Mutating a nanobody against a DUF1508 protein

Our target is a DUF1508 domain-containing protein from Bacteroidota: MAKYVMTKTSDNEFRWVLKAGNGEPLLTSETFTTKQNCRASIESSKKNLGDDSFKKLDSVRHQPYFTQVAGNHQPLATSEMYASAQSRDNGIESVRKNAPDAQIEDLT

Our starting nanobody, numbered sequentially along its chain, is: QLQLVESGGGLVQAGGSMRLSCAASGTIDIFILGWHRQAPGKQRELVAKIYFGSTKYDDSVKGRFTISRDNTKNTVYLQMNSLKVEDTAVYYCAARPIFDLDLGYWGQGTQVTVSS

Predicted starting complex, target first:
Amino acid sequence: MAKYVMTKTSDNEFRWVLKAGNGEPLLTSETFTTKQNCRASIESSKKNLGDDSFKKLDSVRHQPYFTQVAGNHQPLATSEMYASAQSRDNGIESVRKNAPDAQIEDLT
Amino acid sequence: QLQLVESGGGLVQAGGSMRLSCAASGTIDIFILGWHRQAPGKQRELVAKIYFGSTKYDDSVKGRFTISRDNTKNTVYLQMNSLKVEDTAVYYCAARPIFDLDLGYWGQGTQVTVSS
């Protein structure tokens, strides 16, 4: 079962990672100074699942990845690097499938 | 292992401007990047950080400092305007891999001295 895992960073900020059922990270957020803002970011991630919510990108080393963006086009989260555009596209579909019902695991 | 080297520091008059640069030895695409500073006798404090295009600033520098990045050059910048004597510090570049935020890379620092 996919989960939004929320943790505290070593500098006392908060971030979330959407993990697939096998534990693989699908999306990693920025950091937030409050848990409340981190939770709000999770809710935004659950809402931004349309075709315009994902930006397909390549790193400077030509590794495919994507970001999830809010309605104002601000980045919410970033995928890991993928070996191919097809596996990156599968990662996007995995987010769309799993995010709506994913529960929050609070490890802070 | 990512290495970070700051440059651009020096002596500047109050009210002046200065731009710091931080060259990374590898790709910085999937990093949270930031600038910290440490004045004599004080603890190191966050000045600015950037997550892709999303920026956050300490209140003391908001409106005066701008962080930016150029991923094709593996470089992070801090534009500092309207400098004040209290901005005097050693400025450190920091990079944290987004997938392991407990792992951090730091530069050796560049001195910024603001004279009245």
């Amino acid at each position: 079962m996919a989960k939004y895992v929320m943790t505290k960073t070593s500098d006392n900020e908060f971030r979330w990672v959407l993990k697939a059922g096998n534990g693989e990270p699908l999306l990693t957020s920025e950091t937030f100074t409050t848990k409340q803002n981190c939770r709000a970011s999770i809710e935004s991630s659950k809402k931004n699942l349309g075709d315009d919510s994902f930006k397909k990108l390549d790193s400077v080393r030509h590794q495919p990845y994507f970001t999830q963006v809010a309605g104002n086009h601000q980045p919410l989260a970033t995928s890991e690097m993928y070996a191919s555009a097809q596996s990156r596209d599968n990662g996007i579909e995995s987010v769309r499938k799993n995010a709506p019902d994913a529960q929050i695991e609070d490890l802070t | 292992q990512l290495q970070l080297v700051e440059s651009g520091g020096g002596l500047v008059q109050a009210g002046g401007s200065m731009r710091l640069s931080c060259a990374a030895s590898g790709t910085i695409d999937i990093f949270i990047l930031g600038w910290h500073r440490q004045a004599p006798g004080k603890q190191r404090e966050l000045v600015a950080k950037i997550y892709f295009g999303s920026t956050k600033y300490d209140d003391s520098v908001k409106g005066r400092f701008t962080i930016s990045r150029d991923n094709t050059k593996n470089t992070v910048y801090l534009q500092m305007n309207s400098l004040k004597v209290e901005d005097t510090a050693v400025y450190y570049c920091a990079a944290r891999p987004i997938f392991d935020l407990d792992l951090g890379y730091w530069g050796q620092g560049t001195q910024v001295t603001v004279s009245s």

All structures and binding outcomes here are computed predictions, untested by experiment.

With Gly53→Asp in CDR2, predicted binding is far better than that of the starting design. Glycine and aspartate both only graze the target's Pro75, so direct contacts don't explain the gain, though neighbouring Tyr51 and Phe52 shed some contacts, suggesting that the loop settles differently. This mutant becomes the template, the best design so far, on which we build.

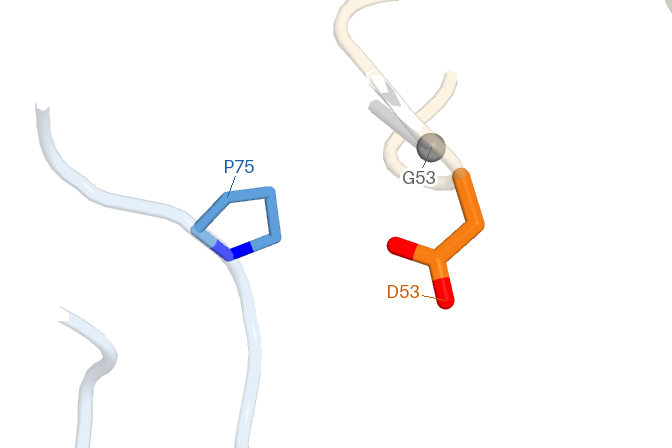
Gly53→Asp beside target Pro75, with the old residue gray, the new one orange and the target blue. Dashes in these pictures mark polar contacts in a single prediction; the text counts only contacts that most of the models share.

If we make Ile30→Val + Ser54→Ile + Phe99→Arg, the template is predicted to remain much the better binder. In CDR1, Val30 still rests against target Met81, but in CDR2, Ile54 gives up a hydrogen bond to target Gln74. In CDR3, Phe99 lies along target Thr78 through Met81, whereas arginine keeps only Glu80. That lost packing may matter, but we cannot single out one mutation.

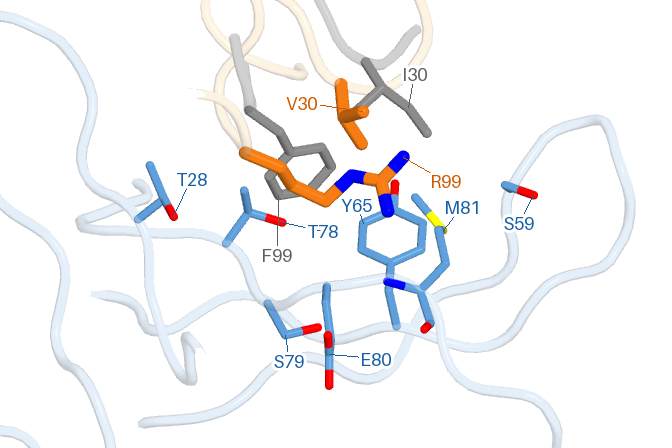
Phe99→Arg and Ile30→Val, with target residues including Tyr65 and Thr78 through Met81.

For Tyr51→Phe in CDR2, we expect binding to fall. The ring still lies against target Glu30 and Pro75, and adds Ser29, Leu76 and Ala77. Without the hydroxyl, however, hydrogen bonding to target Thr78 disappears, and here the extra packing apparently does not repay it.

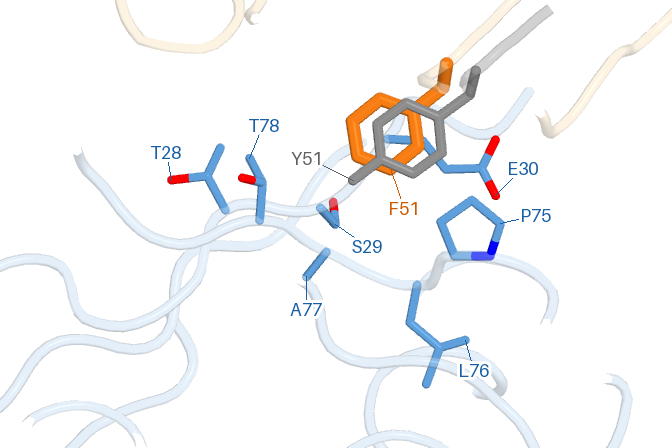
Tyr51→Phe among target Ser29, Glu30 and Pro75 through Thr78.

Consider Phe52→Leu, next door, which worsens modelled binding. Leucine meets target Thr67 and Pro75 just as the ring does, while the binder's Leu101 loses touch with target Thr9. The smaller side chain may fill the space less well in this template.

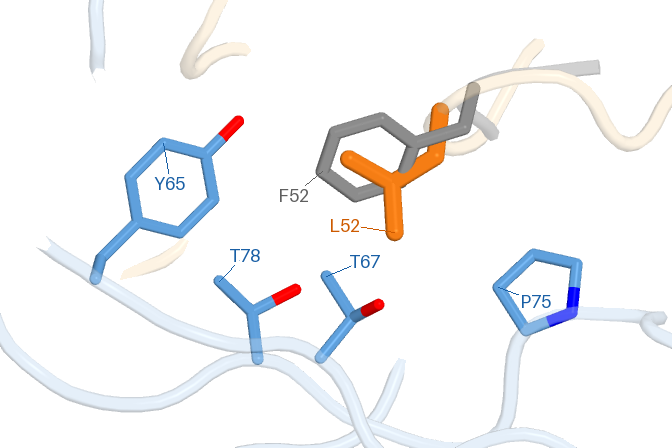
Phe52→Leu with target Tyr65, Thr67, Pro75 and Thr78.

If Arg96→Gln is made in CDR3, binding is predicted to be far poorer. Arginine forms a salt bridge with target Asp11, which neutral glutamine cannot replace, and the mutant has no reliable placement on the target. That charge pair may be an anchor.

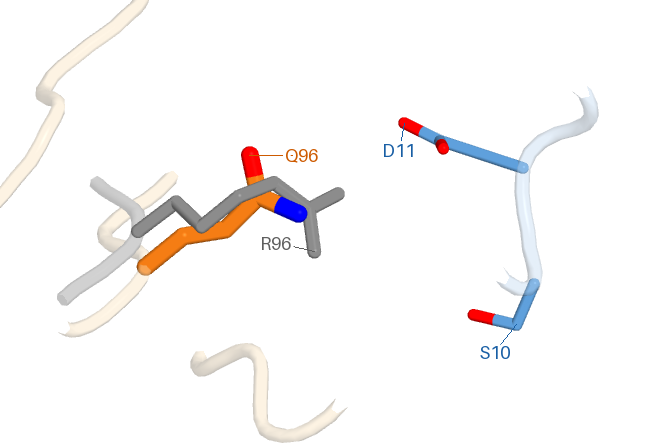
Arg96→Gln with target Ser10 and Asp11.

The Tyr51→Trp + Phe99→Tyr mutant, built from the same template, is computed to be much the weaker binder. Tyr51 hydrogen-bonds to target Thr78, and Phe99 packs against that same stretch. Enlarging both could crowd it, but the mutant's position is too uncertain to tell.

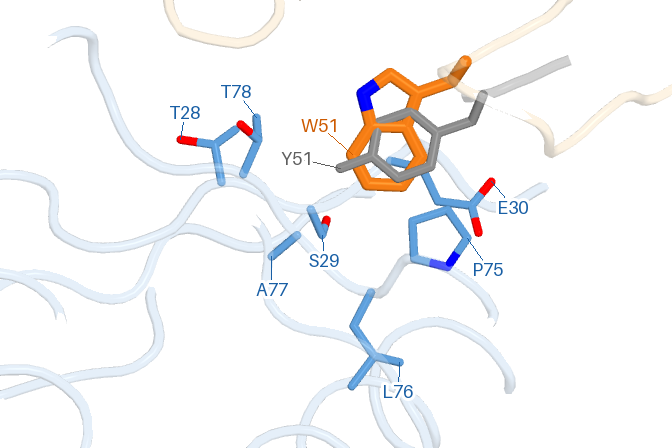
Tyr51→Trp with target Thr28 through Glu30 and Pro75 through Thr78.

After Phe99→Tyr alone, predicted binding is worse than the template's. The packing along target Thr78 through Met81 gives way to no lasting contact, and the binder's Leu101 leaves target Thr9. Perhaps this surface has neither room nor a partner for the added hydroxyl.

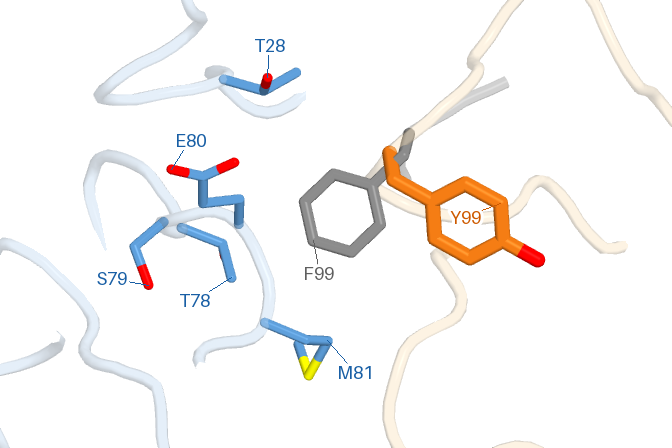
Phe99→Tyr with target Thr28 and Thr78 through Met81.

If Ile30→Phe + Tyr51→Phe + Phe52→Leu goes ahead, we expect the template to be outperformed. Phe30 keeps target Met81 and also reaches Tyr65. Phe51 gives up hydrogen bonding to target Thr78 and lies against Ser29, Glu30 and Ala77, while Leu52 adds target Thr78 to Thr67 and Pro75.

Remember that both CDR2 mutations hurt on their own. The larger ring at position 30 may outweigh their cost, or the three may fit together; without Phe30 alone, we cannot say. All three pass into the new template.

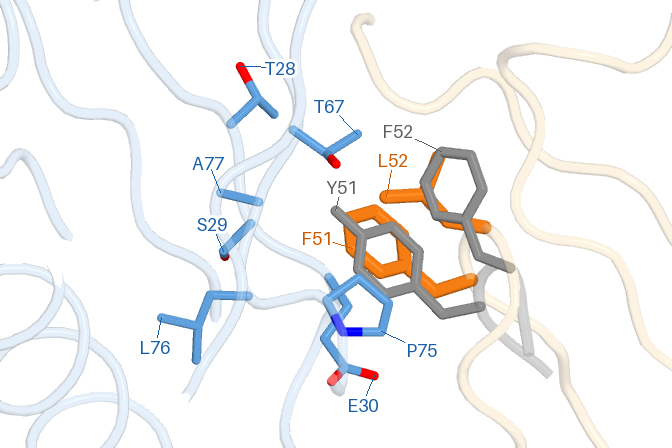
Tyr51→Phe and Phe52→Leu, with target residues including Glu30, Thr67, Pro75 and Ala77.

For Ser54→Glu, binding is expected to drop. Either side chain touches target Pro75, but glutamate brings a negative charge close to target Glu30, so repulsion is a plausible cause.

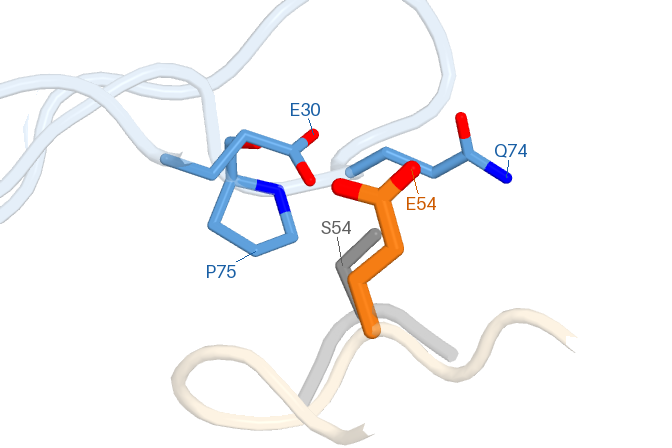
Ser54→Glu near target Glu30, Gln74 and Pro75.

Now take Lys56→Arg in CDR2, which leaves predicted binding about where it is. A salt bridge to target Glu30 is exchanged for one to Glu13, apparently an even trade. The template keeps its lysine.

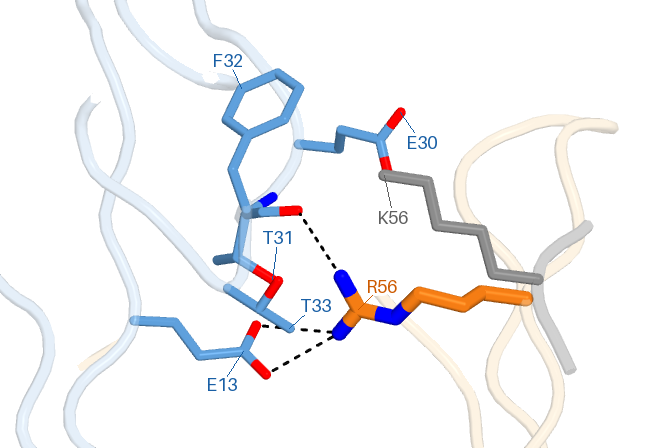
Lys56→Arg with target Glu13 and Glu30 through Thr33.

With Ile98→Asp + Leu101→Asp in CDR3, modelled binding is far poorer. In the template, Ile98 sits against target Thr28 and Thr78, its backbone hydrogen-bonded to Arg15, and Leu101 covers target Thr9 and Arg15. The mutant docks differently: Asp98 hydrogen-bonds to target Ser44, Asn48 and Gly71, and Asp101 finds no stable partner. Short, charged side chains seem poor substitutes for this nonpolar packing.

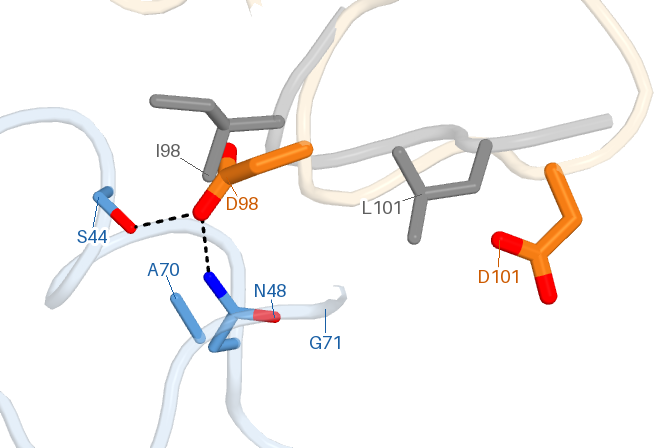
Ile98→Asp + Leu101→Asp, the old binder laid onto the new pose, with target Ser44, Asn48, Ala70 and Gly71.

The Phe30→Trp + Lys49→Tyr + Arg96→Tyr mutant is predicted to bind far more weakly than the template. The salt bridges from Lys49 in CDR2 to target Glu13 and from Arg96 to target Asp11 are gone, and the nanobody reorients. Both tyrosines now meet target Met81, while position 30 moves from target Tyr65 and Met81 to Arg15, Val17 and Thr28. This fits an anchoring role for Arg96 without isolating it.

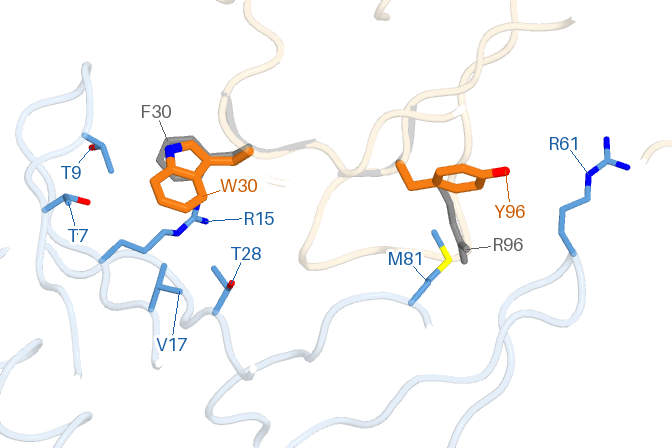
Phe30→Trp and Arg96→Tyr, the old binder laid onto the new pose, with target residues including Arg15, Val17, Thr28 and Met81.

After Phe51→Pro + Phe99→Tyr + Leu101→Ile, computed binding is far worse than the template's, and no dependable pose emerges. Proline removes the ring lying against target Ser29, Glu30 and Ala77, and Tyr99 has already fared badly alone. Either could contribute, and isoleucine's effect beside target Thr9 and Arg15 stays unknown.

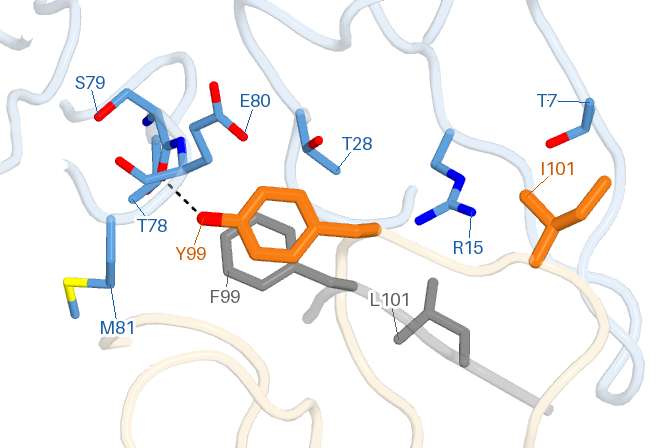
Phe99→Tyr and Leu101→Ile, with target residues including Arg15 and Thr78 through Met81.

If we introduce Leu52→Lys, the template is expected to remain the better binder by far. Lysine keeps target Pro75 and hydrogen-bonds to Tyr65, but abandons Thr67 and Thr78. The binder's Thr27 and Asp29 also lose packing against target Arg61 and Val60. The new bond probably cannot offset putting a charge where a hydrophobic group fits.

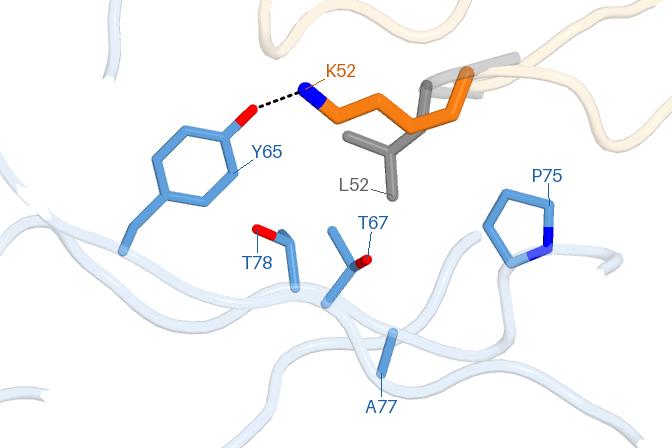
Leu52→Lys among target Tyr65, Thr67, Pro75, Ala77 and Thr78.

For Leu101→Trp, we expect binding to fall sharply. Leucine touches both Thr9 and Arg15 of the target, while tryptophan retains only Arg15. Its double ring may be too bulky to settle against both.

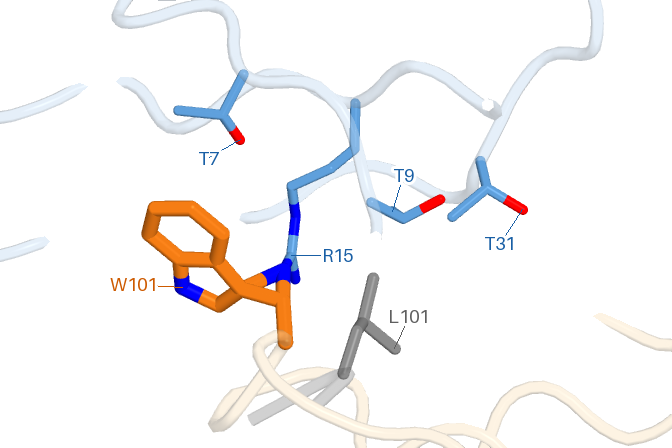
Leu101→Trp with target Thr7, Thr9, Arg15 and Thr31.

Consider Leu101→Pro, which improves predicted binding. Proline keeps both target Thr9 and Arg15. Elsewhere, the binder's Ile32 gains packing against target Glu30, and its Phe51 against target Pro75 and Leu76, although its Lys49 and Ile98 lose polar contacts. The compact ring may stiffen CDR3 in a suitable shape, and Pro101 joins the template.

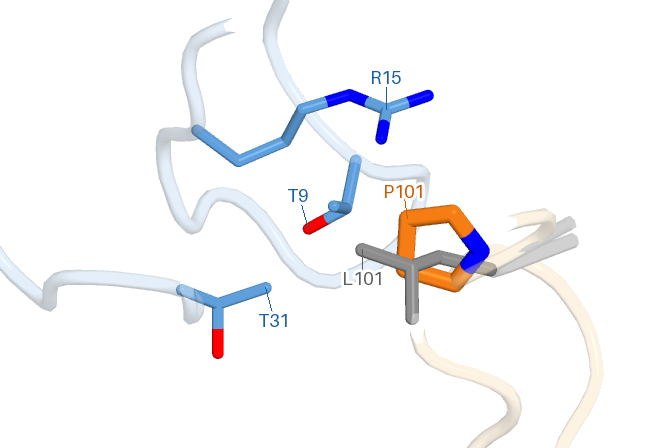
Leu101→Pro with target Thr9, Arg15 and Thr31.

If Ile32→Thr + Gly104→Ile is made, binding is predicted to be better. In CDR1, threonine loses isoleucine's contact with target Glu30. In CDR3, Ile104 just brushes target Asp11, where glycine has no regular partner. The binder's Asp29 gains target Ser59, while its Arg96 loses a hydrogen bond to target Thr31. These contacts don't readily explain the improvement, and both mutations are kept.

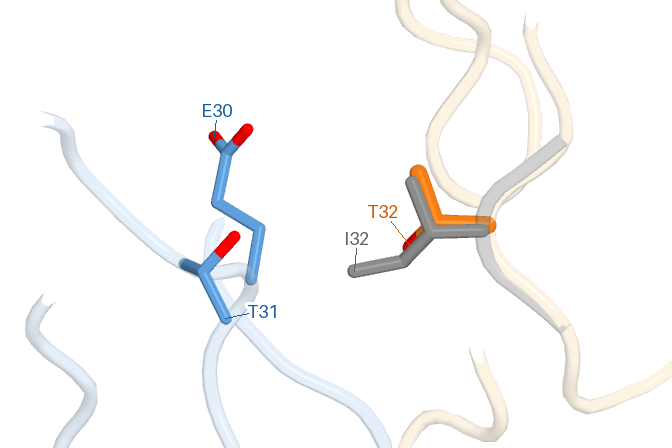
Ile32→Thr beside target Glu30 and Thr31.

The best design overall therefore carries Ile30→Phe + Ile32→Thr + Tyr51→Phe + Phe52→Leu + Gly53→Asp + Leu101→Pro + Gly104→Ile. Its interface is confidently modelled, and it is predicted to bind far better than the starting nanobody.

Its sequence is: QLQLVESGGGLVQAGGSMRLSCAASGTIDFFTLGWHRQAPGKQRELVAKIFLDSTKYDDSVKGRFTISRDNTKNTVYLQMNSLKVEDTAVYYCAARPIFDPDLIYWGQGTQVTVSS

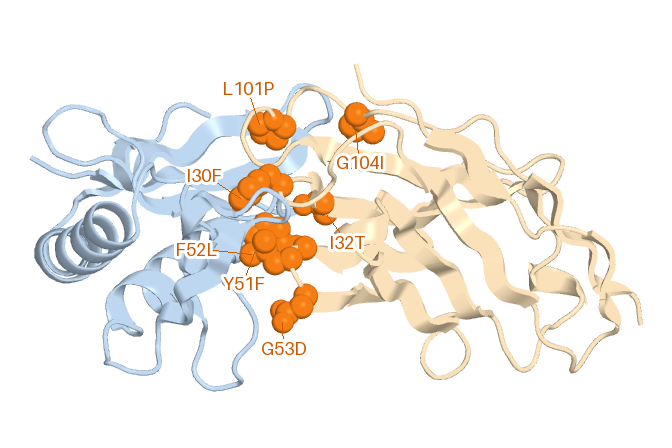
The final complex, with the target pale blue, the binder pale orange and side chains that differ from the start as orange spheres.

So what does this target want? The predictions favor well-fitted nonpolar side chains on all three loops. In CDR1, Phe30 meets target Tyr65 and Met81. In CDR2, Phe51 and Leu52 cover the surface around target Pro75, though they are favored only in combination with Phe30. In CDR3, Ile98 and Phe99 lie against target Thr28 and Thr78, and compact Pro101 against target Thr9 and Arg15.

They also favor positive charges facing the target's acids: Arg96 for target Asp11 and Glu13, and lysine or arginine at binder position 56. Small, polar Ser54 suits target Gln74, while the binder's Asp53 and the pair Thr32 and Ile104 appear to help indirectly.

On the binder, they argue against losing Arg96, placing a negative charge at 54 or at 98 and 101 together, and using lysine at 52, tyrosine at 99 or tryptophan at 101.